# A nanobody against a Pseudomonadota pathogenicity locus protein

The target, the Pathogenicity locus protein from Pseudomonadota or possibly one domain of it: MGFNEQEKQALLAVKGVGPTVIKRFEEIGISSLAQLAEHEVEDIANLVASMLRTTCWKNSPQARNAIAAAIELARRA

The starting nanobody, numbered sequentially rather than by an antibody scheme: QVQLQESGGGLVQAGGSLRLSCAKSGRGTYPKLVGWFRQAPGKEREFVAAIFWSDGSTNYADSVKGRFTILRDKGMNTAYLQMNSLEPEDTAVYYCAAVVYDYDTGRSRVFWGQGTQVTVSS

The predicted pose of the binder on its target:
Amino acid sequence: MGFNEQEKQALLAVKGVGPTVIKRFEEIGISSLAQLAEHEVEDIANLVASMLRTTCWKNSPQARNAIAAAIELARRA
Amino acid sequence: QVQLQESGGGLVQAGGSLRLSCAKSGRGTYPKLVGWFRQAPGKEREFVAAIFWSDGSTNYADSVKGRFTILRDKGMNTAYLQMNSLEPEDTAVYYCAAVVYDYDTGRSRVFWGQGTQVTVSS
Repeated sequence: MGFNEQEKQALLAVKGVGPTVIKRFEEIGISSLAQLAEHEVEDIANLVASMLRTTCWKNSPQARNAIAAAIELARRA
Repeated sequence: QVQLQESGGGLVQAGGSLRLSCAKSGRGTYPKLVGWFRQAPGKEREFVAAIFWSDGSTNYADSVKGRFTILRDKGMNTAYLQMNSLEPEDTAVYYCAAVVYDYDTGRSRVFWGQGTQVTVSS
């Protein structure tokens, strides 16, 4: 159980946000735009990095930009 | 319903120690990861430490390595943050966050505590 279909389609339309990024949100327990909107980039980046046991993804500008754009989408919705 | 209760904050002199606790309630749920974050006045919230519940493996922010230790007690459903050699820059509100698996719904959810103030005076 995760983001609904409308939410998934909205997220997939965001540059840098693909199925892998959406899966990472769900793995840390974020499964709706409402939940996503309540978080900061640092929250998500570090929760995901902890779950993955690596800092490579969180330190990439691509990942951080994708998270920020997804949060901005969620806050406008 | 899952709730996280933080405790153990307070005022301490530089060089001192504090231990924070984060107790999880909620039957039929399993913590996967518990982490500590902190937010100093005028700054963004930053990561401090995290522990995997199943195997106890840990991860720390560079700024706290060697000084802070995250621990868990599976029987008490409680995580701890032992903070030693405290410095004034450690002053912040400390939040615990938990990624929790709910066996009844089959979903993971992130929960945040209300925060506990730590003030380190020189």

Every structure and effect described here is predicted, and none rests on measured binding.

## A50G + F52L

Both substitutions fall in the binder's CDR2, where A50 grazes the target's S50 and F52 rests against the target's S50, M51 and R53. In silico, A50G + F52L should lower affinity sharply. No reliable pose emerges. Trimming both side chains may remove support from this patch, but their separate effects are unknown. The starting design stays.

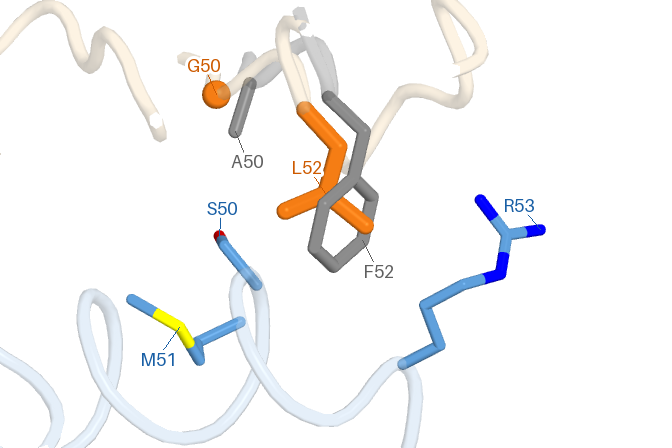
A50G + F52L beside target S50, M51 and R53, with old side chains gray, new ones orange and target residues blue. Each close-up shows one of several predicted models, with close polar atoms joined by dashes; the text counts only contacts that most of the models share.

## S57F

The binder's S57, also in CDR2, hydrogen-bonds to the target's R53. Our model suggests that S57F enhances recognition of the target. The phenylalanine trades that bond for packing against R53. An aromatic ring can lie against arginine's flat, positively charged end, which probably explains the gain. This becomes the best design so far.

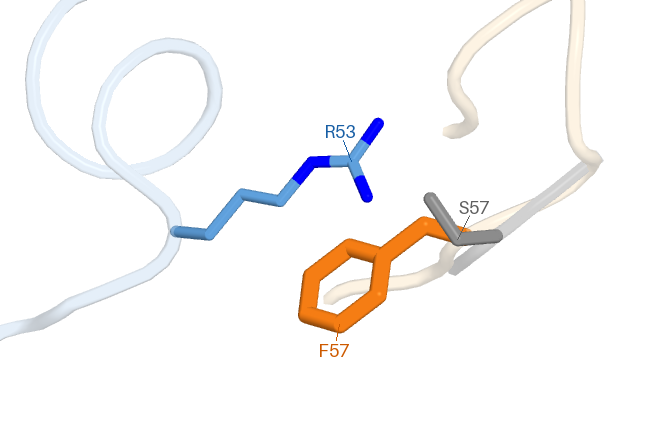
S57F beside target R53.

## V99P

V99, in the binder's CDR3, leans on the target's I28. If you make V99P in this binder, predicted binding drops steeply, and the model cannot place the nanobody with confidence. Proline restricts the backbone and removes an amide hydrogen, which the loop may not accommodate with its present neighbours. V99 is retained.

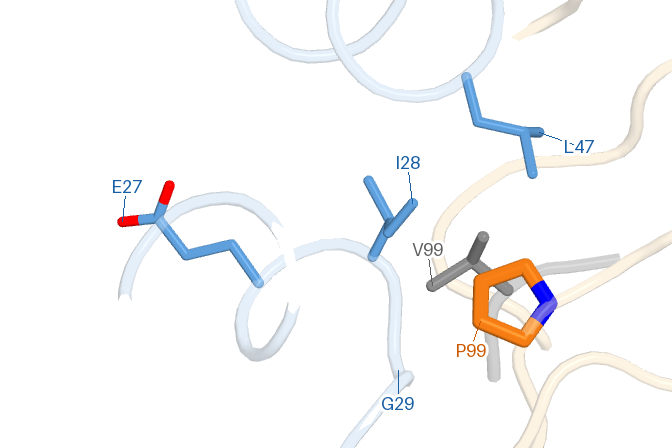
V99P with target E27, I28, G29 and L47.

## F52S + F57L + V110A

The binder's F52 and F57 both touch the target's R53, and F52 also covers S50 and M51. In CDR3, V110 forms a backbone-to-backbone hydrogen bond with the target's G29. The model suggests that these substitutions leave affinity far lower than before. No dependable complex forms, perhaps because nonpolar surface is stripped from two loops at once. None is kept.

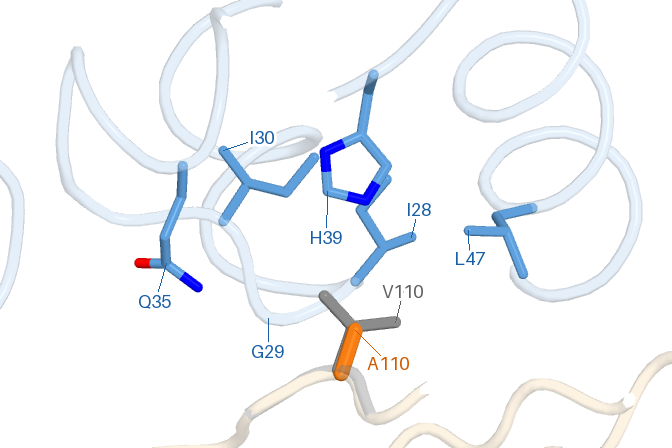
V110A overlaid on the earlier pose, with target I28, G29, I30, H39 and L47.

## L33R + N59T + R107V

In the binder, CDR1's L33 sits against target S50 and M51, CDR2's N59 brushes target S50, and CDR3's R107 lies on target M1 and G2. The binder bearing all three substitutions is predicted to fall far short of the best design so far. Its placement is uncertain. Burying a charge beside the target's methionine could be costly, although L33R is not tested alone. The candidate is dropped.

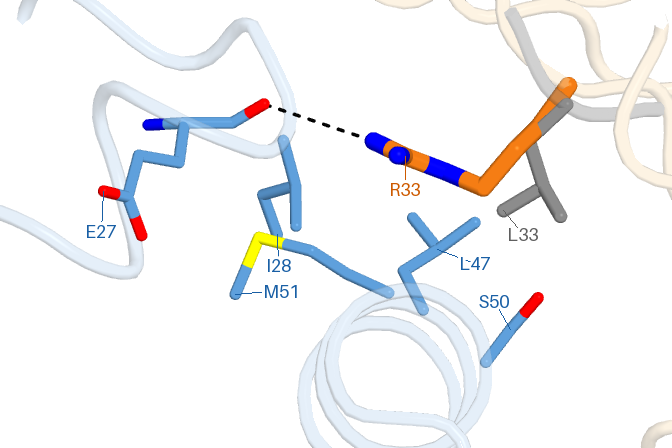
L33R with target I28, L47, S50 and M51.

## R107N + S108G

The binder's R107 contacts the target's M1 and G2, while S108 lightly touches the target's E26, E27 and G29. For R107N + S108G, the model expects binding to fall. N107 now only skims M1, and G108 only G29. The binder's K32 gains contact with target M51, but V110 loses its backbone bond to G29. A shorter side chain and a more flexible backbone may loosen CDR3, so the pair is discarded.

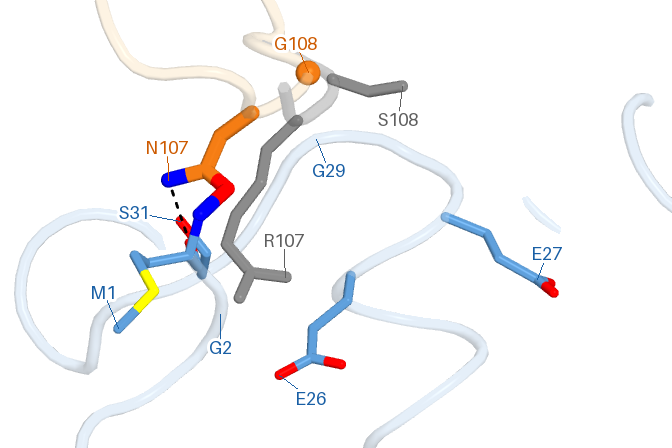
R107N + S108G with target M1, G2, E26, E27 and G29.

## G106Q

The binder's G106, in CDR3, has no lasting contact with the target. In silico, G106Q should leave affinity about the same. Glutamine finds no steady partner either, and presumably faces solvent. Glycine stays.

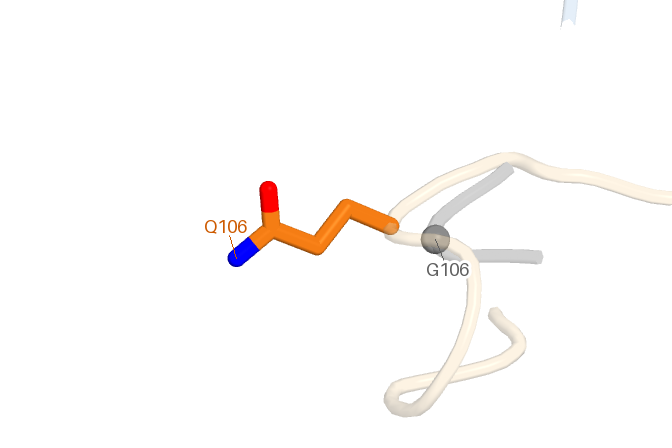
G106Q, with no target residue near enough to draw.

## L33I + F52I + T105S

The binder's L33 and F52 share the target's S50 and M51, with F52 also reaching R53. T105, in CDR3, grazes the target's M1. Our model suggests that this combination has little effect on recognition.

I33 keeps only M51, I52 keeps only R53, and S105 has no steady contact. Elsewhere, the binder's K32 hydrogen-bonds to the target's E27 backbone, F47 meets target E42, and V110 meets target H39. Against that, the binder's F37 leaves N46, R107 leaves M1, and V110 loses its bond to G29. Gains and losses seem to cancel, and the best design so far is unchanged.

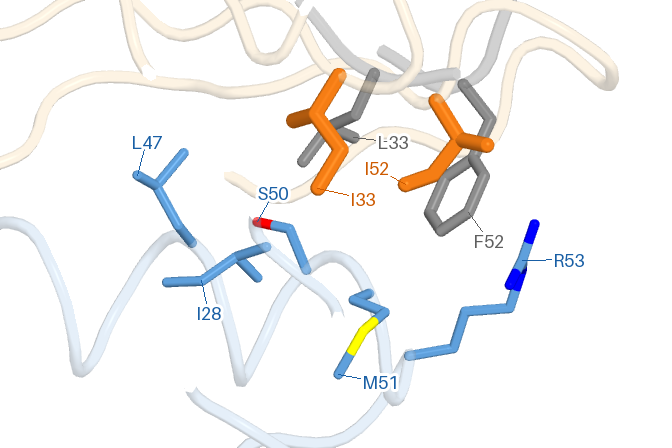
L33I + F52I with target L47, S50, M51 and R53.

## F57D + V99N + S108N

The binder's F57 lies against target R53, V99 against target I28, and S108 just within reach of target E26, E27 and G29. If you make these three substitutions, predicted binding goes down.

D57 touches R53 and forms a salt bridge with it, while N99 hydrogen-bonds to the backbone of E27 and I28. N108 remains peripheral, and the binder's K32 picks up target M51. Polar groups must shed water to pair up, so the new bonds may not repay the lost nonpolar packing. The candidate is set aside.

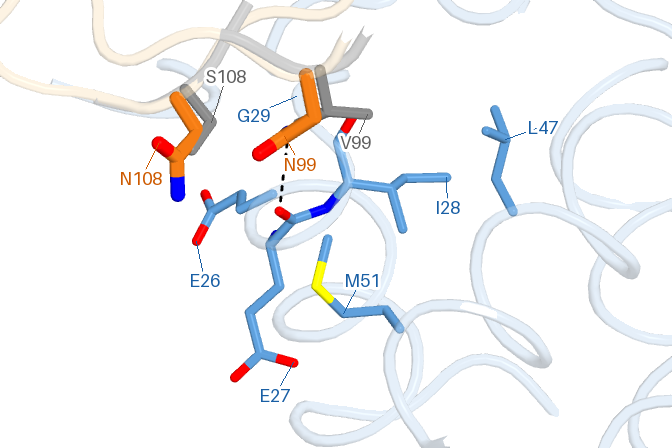
V99N + S108N with target E26, E27, I28 and G29.

## D55G + N59Q

In the binder's CDR2, D55 forms a salt bridge with the target's R53, and N59 lightly contacts the target's S50. The model suggests that D55G + N59Q leaves affinity much lower than before. There is no trustworthy pose. Losing the charge partner of R53 is a plausible cause, though the longer Q59 could also contribute. Neither is carried forward.

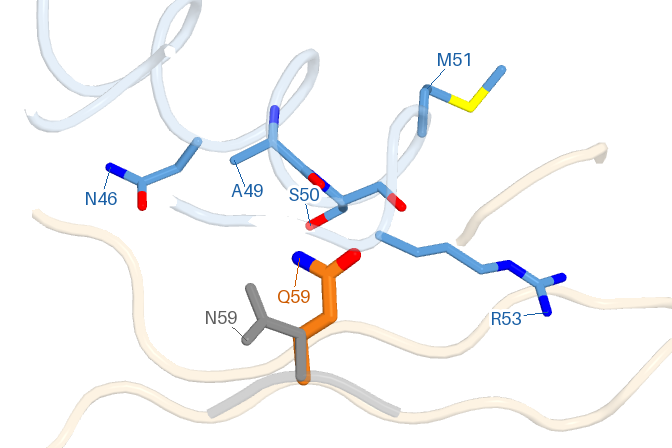
N59Q overlaid on the earlier pose, with target N46, S50 and R53.

## F52E + D55W + F57Q

The binder's F52, D55 and F57 surround the target's R53 with two rings and a salt bridge, and F52 extends to S50 and M51. The binder bearing these substitutions is predicted to underperform the best design so far by a wide margin. The model settles on no clear arrangement. An acid and an aromatic ring are still present, so their placement probably matters as much as their chemistry. All three are rejected.

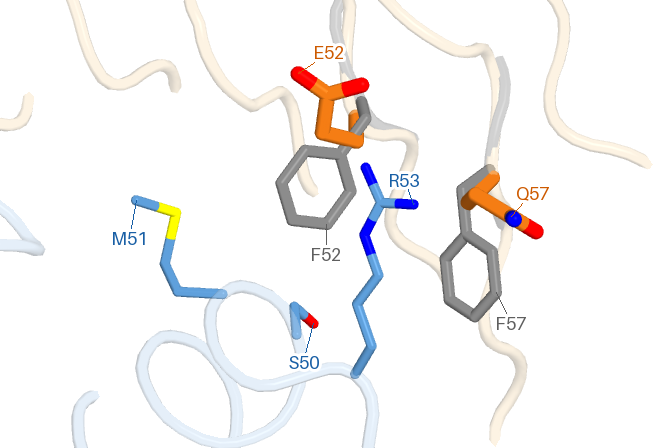
F52E + F57Q overlaid on the earlier pose, with target S50, M51 and R53.

## D55N + F57V + R107K

The binder's D55 and F57 hold the target's R53, while R107 rests on the target's M1 and G2. For this trio, the model expects binding to fall substantially. The nanobody adopts a different pose, with V57 against target E38, N55 grazing the same residue, and K107 without a steady partner. Removing both charge and ring around R53 may release the original anchor. The candidate is not kept.

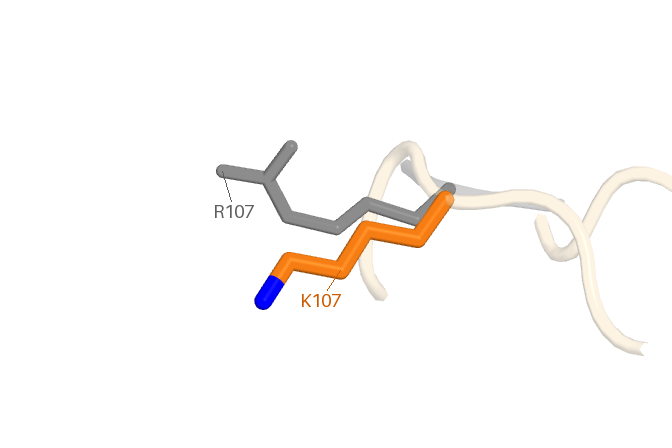
R107K with the old binder overlaid on the new pose, and no target residue near enough to draw.

## F52L + V99P + V110L

The binder's F52 covers target S50, M51 and R53, V99 touches target I28, and V110 bonds to target G29 through its backbone. In silico, F52L + V99P + V110L should raise affinity.

L110 keeps the backbone bond and adds packing against the target's G29, I30, H39 and L47. P99 still touches I28, while L52 retains only R53. The binder's K32 gains target M51, as L33 loses S50 and F37 loses N46.

The longer leucine at 110 plausibly fills a largely nonpolar hollow that valine leaves open, but no candidate isolates it. V99P alone and F52L with A50G both fared very poorly, so their effects evidently depend on the surrounding sequence. All three enter the best design so far.

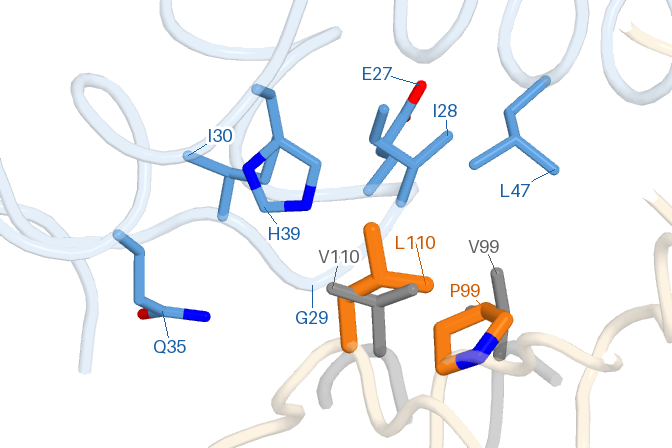
V99P + V110L with target I28, G29, I30, H39 and L47.

## L33M + F57Y + L110M

The binder's L33 now touches target M51, F57 touches target R53, and L110 nestles among target G29, I30, H39 and L47. Our model suggests that these substitutions hinder recognition.

M33 reaches I28, L47 and M51, and Y57 stays on R53. M110 keeps the G29 backbone bond and packs against I28, H39 and L47, but no longer against G29 or I30. The contacts offer no clear explanation, though ordering two flexible methionines may carry a cost. The candidate is dropped.

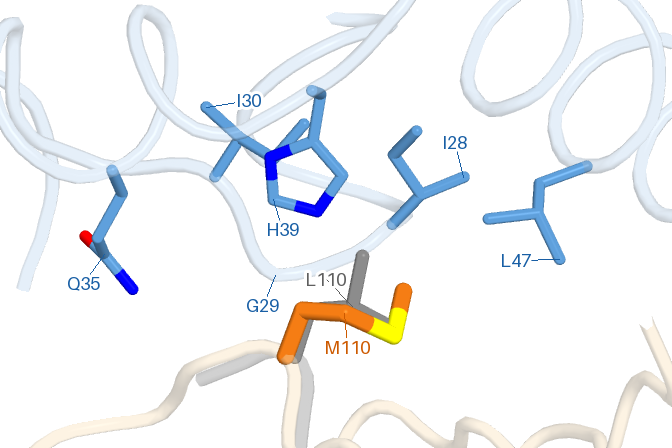
L110M with target I28, G29, I30, H39 and L47.

## G106Q in the proline-containing CDR3

In the current design, the binder's G106 just brushes the target's M1. If you make G106Q here, predicted binding stays about where it is. Glutamine makes the same faint contact, again suggesting that this position contributes little. G106 remains.

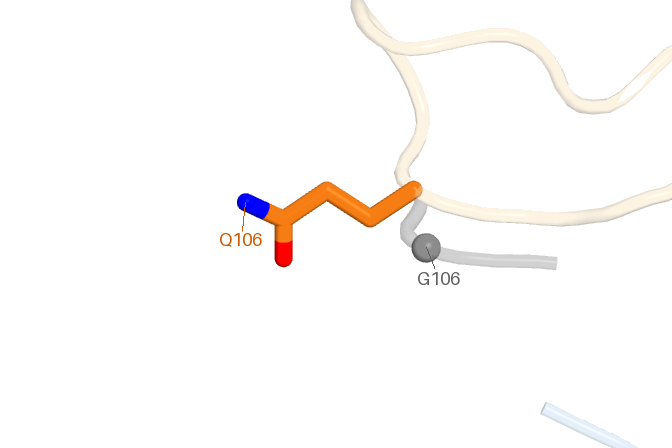
G106Q, with no target residue within drawing range.

## P31R + W53V

Neither P31 in the binder's CDR1 nor W53 in its CDR2 touches the target consistently. The model suggests that P31R + W53V leaves affinity higher than before.

The new side chains make no steady contact either, but their neighbours do. The binder's K32 now packs against target E27, L33 meets target L47, and S54 hydrogen-bonds to target R53. The effect is probably indirect, with the loops settling differently once a rigid proline and a bulky tryptophan are gone. The pair joins the best design so far.

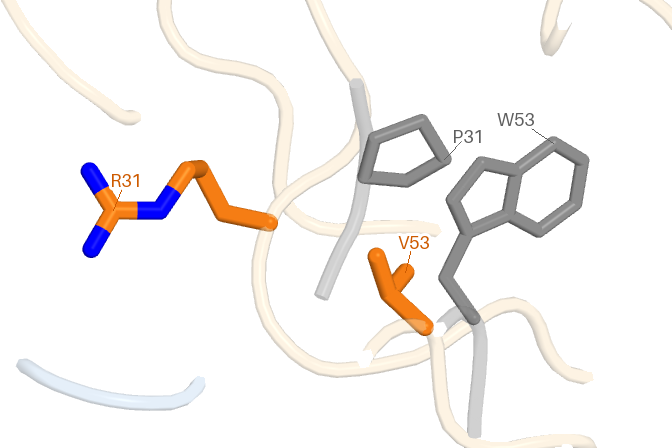
P31R + W53V, with no target residue near enough to draw.

## F57L

The binder's F57 rests against the target's R53. The binder bearing F57L is predicted to underperform the best design so far. Leucine still touches R53, but lacks a flat aromatic face. This single substitution suggests that the ring offers something beyond nonpolar contact, and F57 is retained.

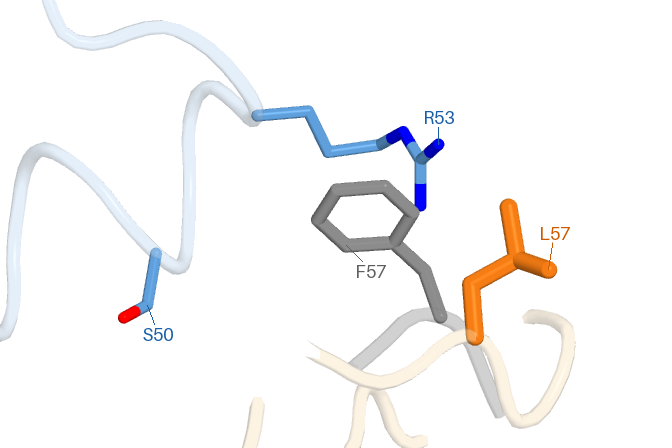
F57L with target S50 and R53.

## P99W + R109N + L110Q

Within the binder's CDR3, P99 contacts target I28, R109 contacts target Q35, and L110 both bonds to target G29 and fills the adjoining hollow. For these substitutions, the model expects binding to fall sharply. No credible pose is found. Tryptophan may crowd I28, and glutamine may be too polar beside I30 and L47, but the causes cannot be separated. None is adopted.

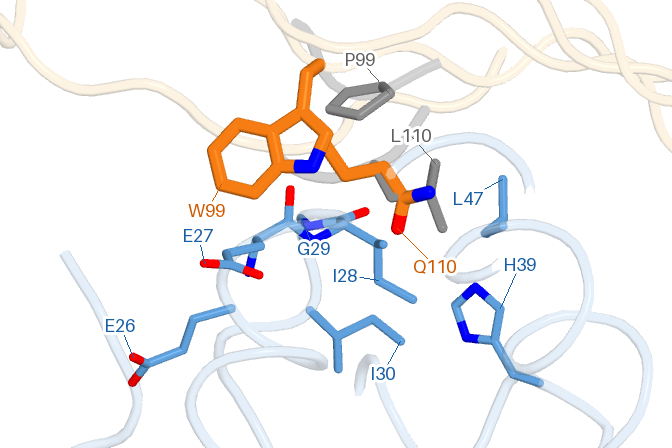
P99W + L110Q with target I28, G29, I30, H39 and L47.

## F57W

The binder's F57 again starts out against the target's R53. In silico, F57W should leave affinity essentially unchanged. Tryptophan keeps R53 and also reaches the target's S50. This fits the idea that an aromatic face is what counts, with extra size adding little. Phenylalanine stays.

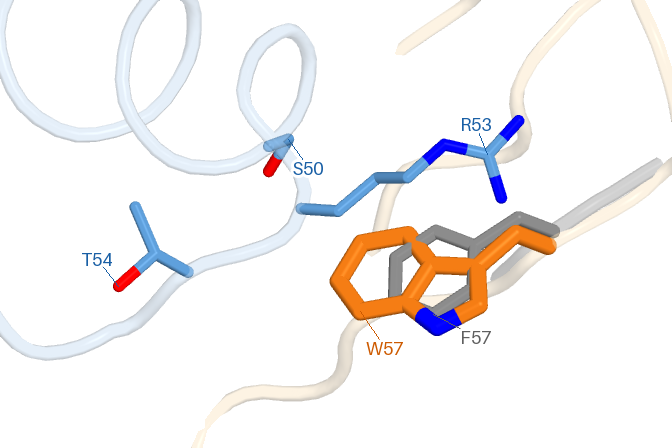
F57W with target S50, R53 and T54.

## What the target wants from a binder

The best design overall carries P31R + F52L + W53V + S57F + V99P + V110L. It has a confidently modelled interface and is predicted to bind far better than the starting nanobody.

Its sequence is: QVQLQESGGGLVQAGGSLRLSCAKSGRGTYRKLVGWFRQAPGKEREFVAAILVSDGFTNYADSVKGRFTILRDKGMNTAYLQMNSLEPEDTAVYYCAAPVYDYDTGRSRLFWGQGTQVTVSS

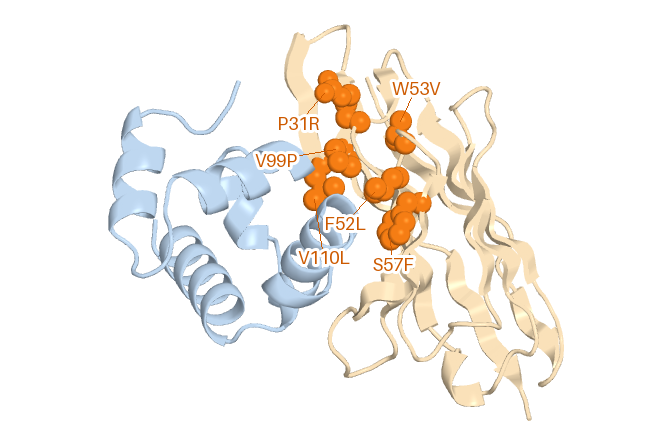
The final complex, with the target pale blue, the binder pale orange and side chains that differ from the start as orange spheres.

Around the target's R53, the predictions favor an aromatic ring at binder position 57, either phenylalanine or tryptophan. They also favor keeping the D55 salt bridge and a nonpolar residue at 52, although that evidence comes from combined substitutions. The binder's S54 adds a hydrogen bond to R53, and N59 makes one to the target's S50.

On the patch formed by the target's I28, G29, I30, H39 and L47, the favored design uses nonpolar side chains. Its L110 combines packing with a backbone bond to G29, L33 meets L47, and P99 meets I28, though proline is favored only with its accompanying substitutions. At the edges, the binder's K32 lies on target E27 and M51, R107 on M1, and R109 on Q35, while position 106 seems to matter little.

The framework also carries the interface. The binder's R45 forms a salt bridge with target D43, F37 packs against D43 and L47, F47 against N46, and W112 against D43 and H39, to which it also hydrogen-bonds. These positions are never varied, so their preferences remain untested.

The predictions argue against removing the ring or acid beside the target's R53, and against combinations that put polar or charged side chains at binder positions 33, 52, 99 or 110. They favor judging each substitution in context, since additional contacts do not always help and residues away from the target can.